# Designing a minibinder against a bacterial phytanoyl-CoA dioxygenase

Target dioxygenase: MHSPLLVRLPTQEEVDSFWADGVVCLRGALDPDAVLAMAPAVERLLQESVGETMHDMSALGAGLAAAGGTVLTGGVAGKGRFVSGTDHWRVDADCRAFALDPGLGALAATLLRSQQVYLWEDSILVKEPDTVEQTAWHQDMGYFHARGEQVCTTWIPLDRADAETGAMSFVRGSHRDGALYRPNWFVSQQSMEGTEGLEVPDIPALAAAQRVEVLQYALGPGDLTVHHARTLHAAGGNLSQHQRRRAISIRYCGEDVRYHFRPGAPRKPHHEQVQEDDPLGGPDCPRVWG

Starting binder: MSERERELIENLIEVLEELVKLVDNPNSPVARVRANIALQYAKQLPEEVLERWRKVSRIQSPKERKRGLQELIEYLKRKL

The two are predicted to dock like this:
């Protein structure tokens, strides 16, 4: 199958790095023009769907602070807006075509060492200039009603991303212990009550003590990062006064993955009919490759 | 009941009503943040309220969670 999005598959060295480090940056693996062709869909969702499928996380964070909760902002105020939403593939034809692209499927299959790839979730994350909200350190696996090792998250920028604009940071090798970490509240480091797993460690303190190594990549359209679902990661705010940071993030599962219900979190509405240990591949998690 | 307690109950009801709307919405990150808001309000109310919130917050089924949220809202409205 031809994919105008895919320029190249991961090399063997890149596959090895993904499994060794829990993350890999794939430079020039996607056609930047094909990535940027998604910009109209992102902008349409930002203009027409906030309050429906896209949500103002900055406003929600303000509500959390007013209720007495903690929001990760680095102690500063900003004028920007963090907007995020998930499962656009279910309701938007352009998002669906992008998330089901056979080139992305083949890329994920290569990295996961899997003959089959299924779509778990797509998301769009936008941090406008001067957005102070940070994304807490977390592991993706604890948020998913799934089990297996062949699970990854792609992060595909539509804009240049670096430390100033809130590119993600990753803890090298943090996926290898098989540990499950409790999910948190996204913009707050506090663990969700009633969930299973270990507490997410104080990564800044461990990094300062040289007990862990933190990786970060500067990247732009045509590049992507892919991280393993057990890899601990976080993101800063977008402190640029001029540059937007728009990204599409898609989670793929390989052949070893089954539904597995975890305590403390609701299931997706479209997963209500699935049972524990069901295989993926139905309309709820469609096959992308294989 | 104090004016502060009434205000906390009204704020909690408001966020629970938003959570009811979100049980049919596919965007889970917003539901998580609103659930944290609910927890923060419930922590400032009598232990029975917090215990009821914690029970509801562990419901995985969207249909059962919606019912649990609505029952908690009714309970809180009766306290006003």

The target site combines a largely nonpolar helix face (Met57, Leu60, Leu64, Ala67), an aromatic-rich patch (Tyr143, Trp185, Phe186, Met192) and a proline-rich loop around Pro266 and Pro269. The target also offers negative charges at Glu193 and Glu272. The binder's second helix lies against the helix face and the patch, while its fourth helix and the preceding loop meet the proline-rich loop.

All structures and binding effects here are inferred by computation, not measured. Each candidate makes swaps in the incumbent, the best design so far. Residues below belong to the binder unless identified as the target's.

## The second helix and its leading loop

Problem: Pro26Phe/Ser28Tyr places aromatic rings in the loop and at the start of the second helix. Pro26 only grazes target Pro269, as Ser28 does target Thr86. What follows?

Solution: The modelled interaction gets stronger, and this candidate becomes the incumbent. Phe26 rests against target Pro266, Lys268 and Pro269, and Tyr28 against target Tyr143 and Ala265. Arg32 gains hydrogen bonds to target Tyr143 and the backbone of target Asn184, and Gln60 to the backbone of target Ala265. The rings probably fill unused space, and aromatic faces suit prolines, but neither swap can be credited alone.

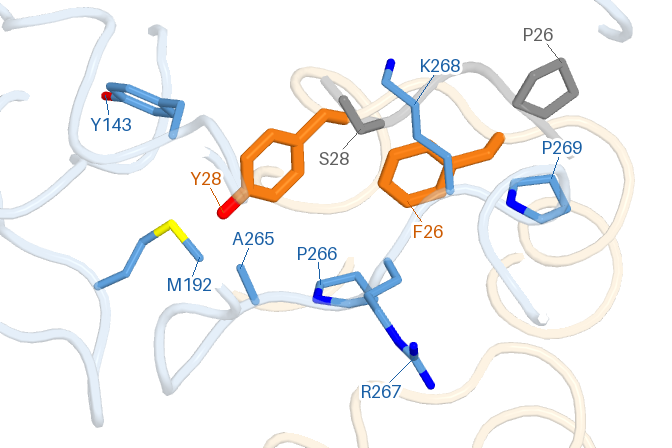
Pro26Phe/Ser28Tyr, with old side chains gray, new ones orange, and target residues including Tyr143, Pro266 and Pro269 blue. In every panel, a dashed line is a polar contact in that particular model; the discussion ignores those that don't recur across predictions.

Problem: In the second helix, Val33 touches target Leu60, and Gln40 lies against target Ala67 and Gly69. How does Val33Lys/Gln40Ile fare?

Solution: It is predicted to bind far worse, so the incumbent stays. The binder cannot be placed reliably, leaving its new contacts unknown. Forcing a charged lysine against a nonpolar surface is a plausible cause, though Ile40 may contribute.

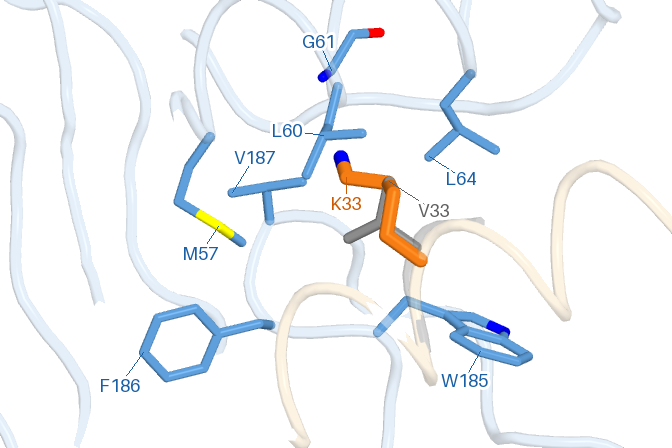
Val33Lys with target Met57, Leu60, Leu64, Trp185 and Phe186.

Problem: Val30Ile/Val33Lys pairs the same lysine with a larger side chain one turn earlier. Both valines contact target Leu60, and Val30 also meets target His55. What is the effect?

Solution: This too is expected to be a much weaker binder and is dropped. Again no dependable bound arrangement emerges. The shared lysine is the main suspect, since burying a charge strips away its water, although it is never tested alone.

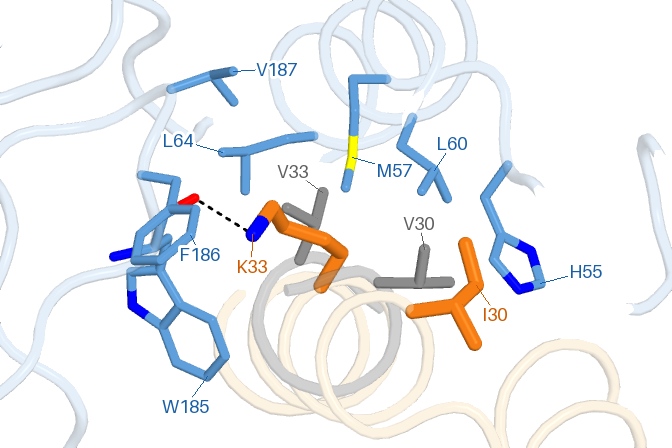
Val30Ile/Val33Lys with target His55, Met57, Leu60 and Phe186.

Problem: Loop residue Asn27 touches target His55, while Pro29, in the second helix, sits against target Thr86 and Phe186. What does Asn27Tyr/Pro29Arg do?

Solution: The modelled interaction gets weaker, and the incumbent stands. Tyr27 merely brushes target Thr86. Arg29 still meets target Phe186 but comes near target Arg251, suggesting charge repulsion. Phe26 and Tyr28 also lose some packing, and Arg32 loses its hydrogen bond to target Tyr143.

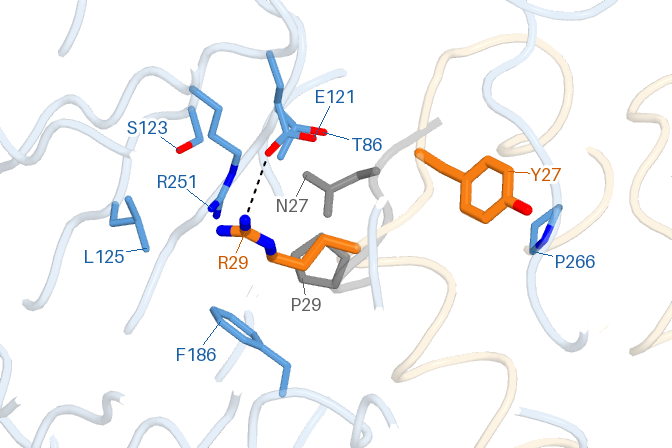
Asn27Tyr/Pro29Arg with target Thr86, Phe186 and Arg251.

## The aromatic patch

Problem: From the second helix, Arg32 lies against target Tyr143, Trp185, Phe186 and Met192, hydrogen bonding to that tyrosine and the backbone of target Asn184. Lys66, in the fourth helix, has no lasting contact. How does Arg32Met/Lys66Arg compare?

Solution: Predicted binding is about the same, and neither swap is kept. Met32 retains only target Trp185 and Met192, while Arg66 finds no steady partner. Nonpolar packing may matter more at position 32 than the hydrogen bonds do.

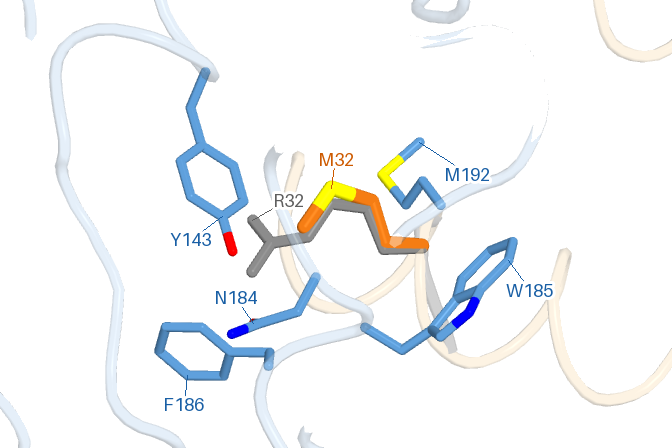
Arg32Met with target Tyr143, Asn184, Trp185, Phe186 and Met192.

Problem: Arg32Gln alone puts a shorter, neutral, polar side chain against the same patch. What happens?

Solution: The modelled interaction is essentially unchanged, so Arg32 stays. Gln32 touches target Tyr143, Trp185 and Met192 without the arginine's hydrogen bonds. Pro29 picks up target Met57, and Ala35 target Trp185. A positive charge appears dispensable here.

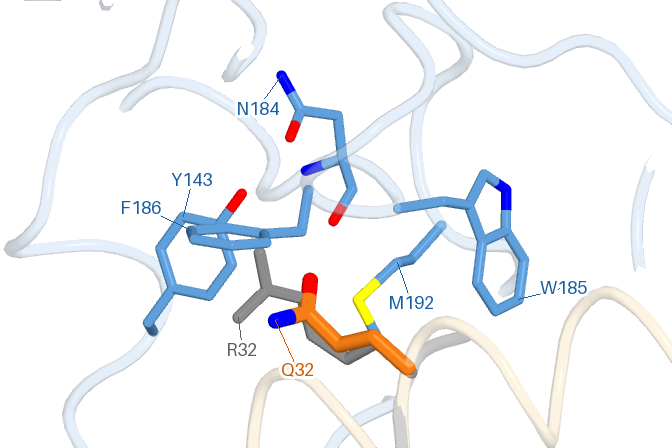
Arg32Gln with target Tyr143, Trp185 and Met192.

Problem: Val23Thr/Arg32Met combines methionine at the patch with a swap in the first helix, where Val23 skims target Pro269. What is expected?

Solution: The candidate is predicted to bind about as well as the incumbent, which remains. Thr23 skims the same proline, Met32 touches only target Met192, and Gln60 loses its bond to target Ala265. Position 32 seems tolerant even of reduced packing, so a residue with many contacts need not be essential.

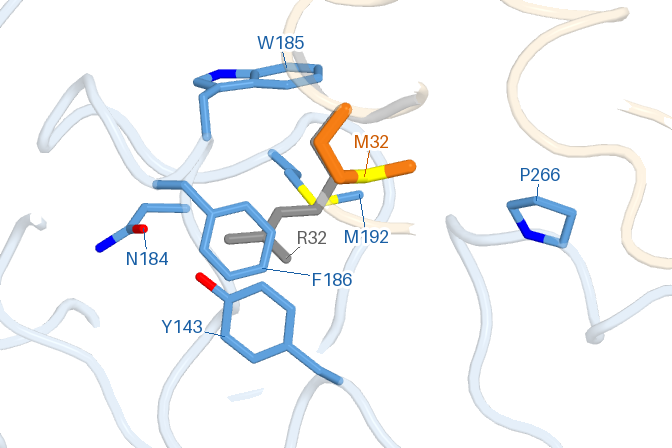
Arg32Met with target Tyr143, Trp185, Met192 and Pro266.

## The edges of the interface

Problem: In the fourth helix, Lys63 lightly touches target Glu272, and Arg65 leans on target Pro266. Lys63Leu/Arg65Gln removes both positive charges. With what result?

Solution: Predicted binding hardly moves, and the swaps are set aside. Gln65 keeps the proline contact, and the backbone of Leu63 hydrogen bonds to target Glu272. Arg32 loses its hydrogen bonds, and Gln60 its bond to target Ala265. Neither charge looks necessary.

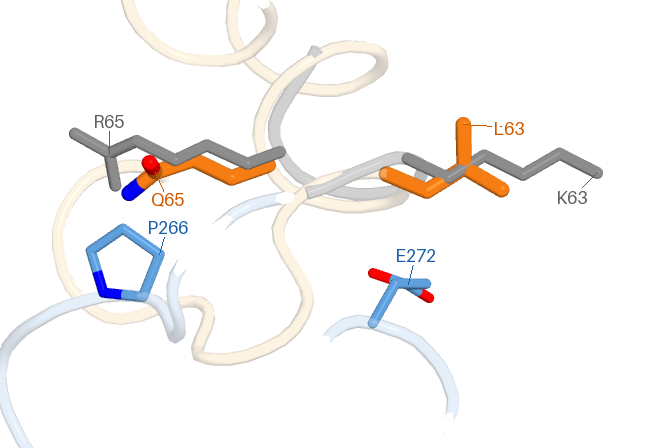
Lys63Leu/Arg65Gln with target Pro266 and Glu272.

Problem: Asn27Leu/Leu39Asn makes a loop position nonpolar and a second-helix position polar. Asn27 contacts target His55, and Leu39 target Glu193. How does the exchange turn out?

Solution: A weaker binder is expected, so the incumbent holds. Leu27 meets target Thr53 and His55, and Asn39 hydrogen bonds to target Glu193, but Tyr28 and Gln60 both lose their hold on target Ala265. The new bond must compete with water and may not repay these losses.

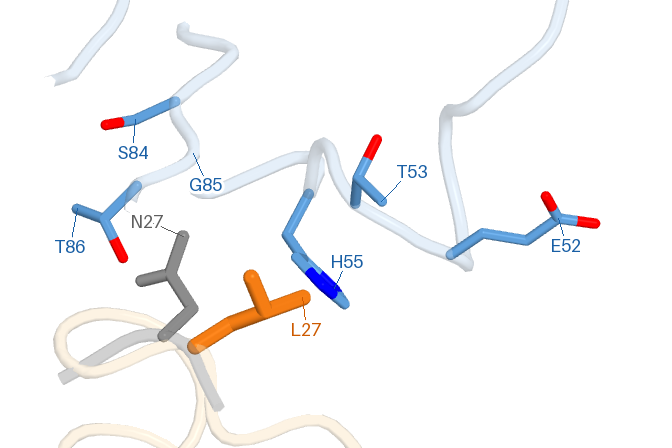
Asn27Leu with target Thr53, His55 and Thr86.

Problem: Farther along the second helix, Gln40 meets target Ala67 and Gly69, and Tyr41 shares that alanine. What comes of Gln40Phe/Tyr41Ile?

Solution: The candidate is predicted to bind worse and is discarded. Phe40 spreads over target Leu64, Ala67, Gly68 and Gly69, whereas Ile41 scarcely reaches the alanine. Losing the tyrosine's packing may outweigh the gain, or position 40 may prefer glutamine; the contacts do not settle it.

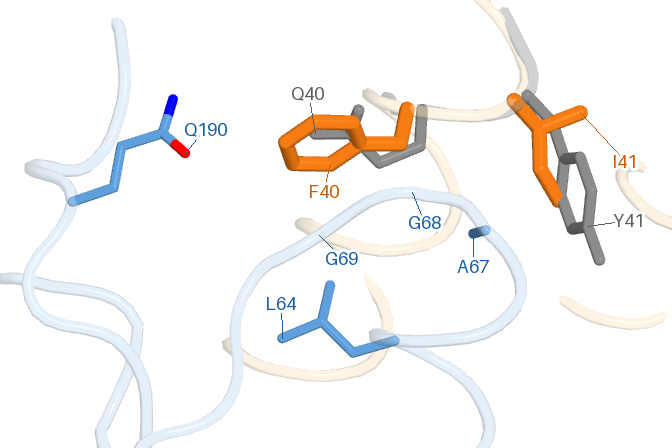
Gln40Phe/Tyr41Ile with target Leu64, Ala67, Gly68 and Gly69.

Problem: Gln40Ser/Arg58Asp shortens the side chain on target Ala67 and Gly69 and reverses a charge in the third helix, where Arg58 grazes target Gly194. How does binding respond?

Solution: The modelled interaction weakens, leaving the incumbent in place. Ser40 reaches only target Ala67, and Asp58 has no persistent contact. Shorter reach could be responsible, as could added negative charge in the region of target Glu193.

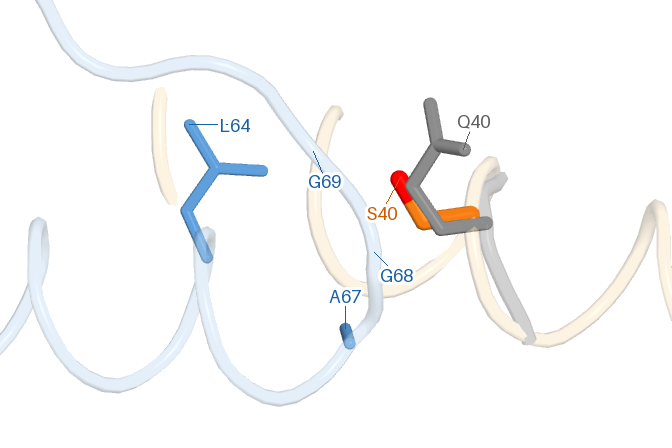
Gln40Ser with target Leu64, Ala67, Gly68 and Gly69.

Problem: Target His55 is touched faintly by Leu22 in the first helix and more fully by Asn27 in the loop. What does Leu22Asp/Asn27Ser bring?

Solution: This candidate is expected to be a stronger binder and takes over as incumbent. Asp22 has no stable contact, and Ser27 only brushes target His55, Gly85 and Thr86, so the contacts do not explain the gain. A small polar residue may fit position 27 best, consistent with the tyrosine and leucine candidates, but each of these tests includes another swap.

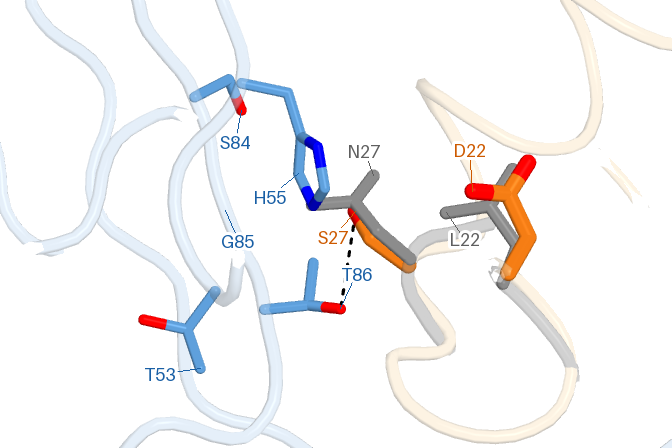
Leu22Asp/Asn27Ser with target His55, Gly85 and Thr86.

## Around the target's proline-rich loop

Problem: In this incumbent, Lys63 rests against target Glu272 and hydrogen bonds to it through its own backbone. What is the effect of Lys63Arg?

Solution: The modelled interaction stays about level, and lysine is retained. Arg63 preserves the hydrogen bond but not the packing. A bond made by the backbone may explain why this position accepts different side chains.

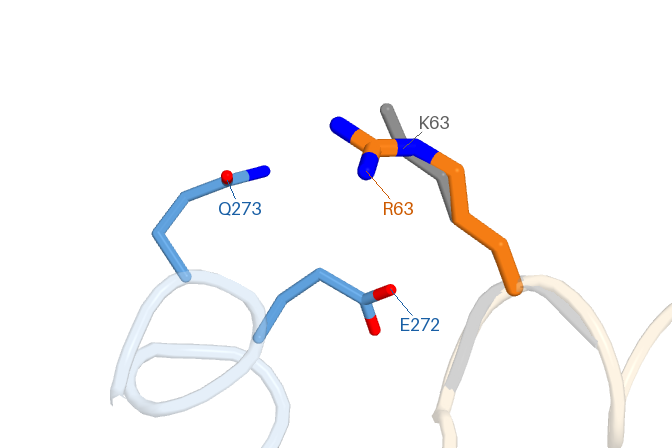
Lys63Arg with target Glu272 and Gln273.

Problem: Pro62, at the start of the fourth helix, sits against target Arg267, Pro269 and Glu272. How does Pro62Leu perform?

Solution: It is predicted to bind worse, so proline stays. Leu62 touches target Pro266, Pro269 and Glu272 and makes a backbone hydrogen bond to that glutamate, but Ser61 and Lys63 lose theirs. Proline's rigid ring probably holds the helix start in a shape that presents those neighbors to the carboxylate.

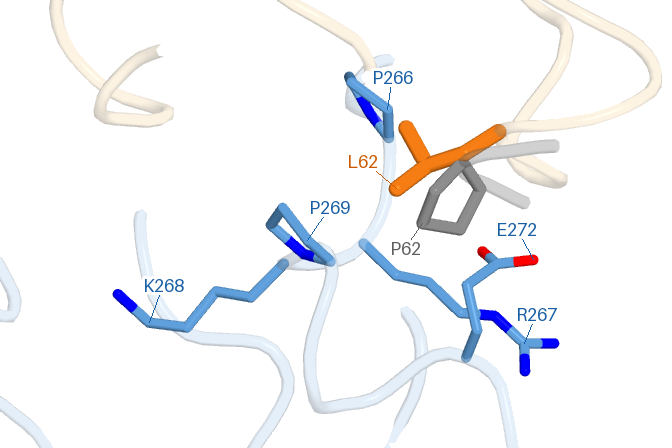
Pro62Leu with target Pro266, Arg267, Pro269 and Glu272.

Problem: Tyr28 now hydrogen bonds to the backbone of target Pro266, while Asn36 contacts target Leu64 and Trp185. What happens with Tyr28Ser/Asn36Ser, both in the second helix?

Solution: The modelled interaction gets far weaker, and both swaps are rejected. Ser28 hardly reaches target Thr86, and Ser36 keeps only target Trp185. Phe26 also loses target Lys268 and Pro269, and Arg32 loses target Phe186. The small serines probably leave gaps that loosen nearby packing, though their separate effects are unknown.

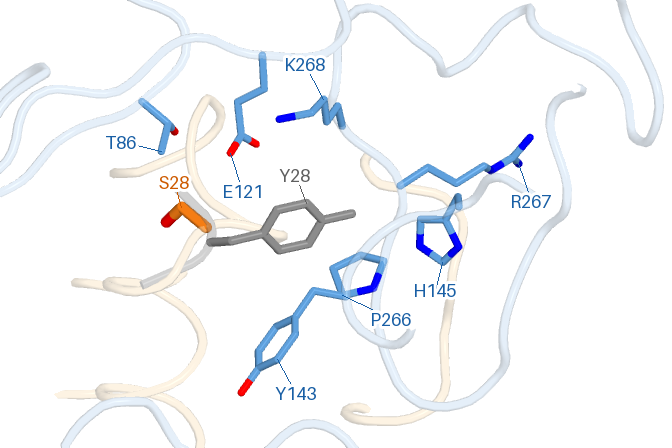
Tyr28Ser with target Thr86, Tyr143 and Pro266.

Problem: Ala31, in the second helix, makes no consistent contact with the target. What does Ala31Trp do?

Solution: The candidate is predicted to bind better and becomes the incumbent. Trp31 spans target Met192 and Pro266, so its broad ring likely fills a vacancy between the patch and the loop. Arg32 gains a hydrogen bond to target Asn184, Val33 reaches target Phe186, and Ala35 meets target Trp185, while Lys63 loses its backbone bond to target Glu272.

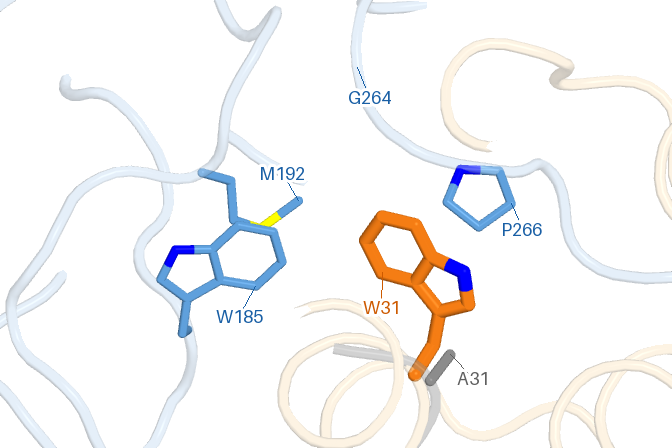
Ala31Trp with target Trp185, Met192, Gly264 and Pro266.

## The whole interface

The best design overall carries Leu22Asp/Pro26Phe/Asn27Ser/Ser28Tyr/Ala31Trp and is predicted to bind far better than the starting binder, with a confidently modelled interface.

Final binder: MSERERELIENLIEVLEELVKDVDNFSYPVWRVRANIALQYAKQLPEEVLERWRKVSRIQSPKERKRGLQELIEYLKRKL

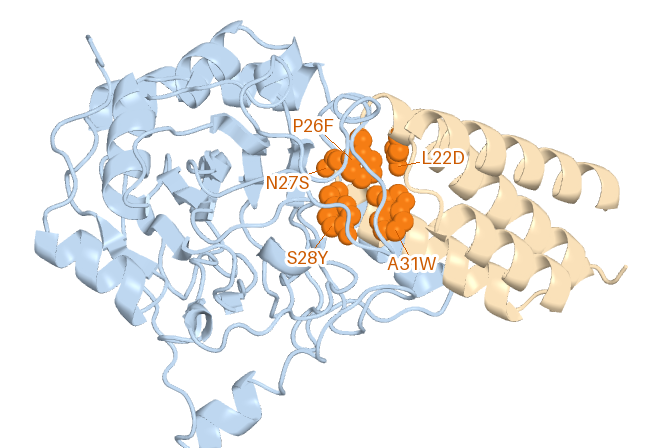
The final complex, with the target pale blue, the binder pale orange, and side chains that differ from the start as orange spheres.

The predictions favor aromatic side chains at binder positions 26, 28 and 31, covering the target's proline-rich loop and reaching target Tyr143 and Met192. Only Trp31 is credited by a lone swap. They also favor Asp22 together with the small, polar Ser27, which in the final model hydrogen bonds to target Thr86.

Along the target helix, the favored design keeps nonpolar Val30, Val33 and Ile37, supported by uncharged Asn36, Gln40 and Tyr41. Leu39 and a salt bridge from Arg54 engage target Glu193. Gln60 hydrogen bonds to the backbone of the target's proline-rich loop, while Ser61 and rigid Pro62 meet target Glu272. Positions 32 and 63 tolerate every replacement tried.

The predictions argue against replacing Pro62 with leucine and, on the evidence of paired swaps, against lysine at 33, arginine at 29 near target Arg251, bulky side chains at 27, and trimming positions 28 and 36 to serine.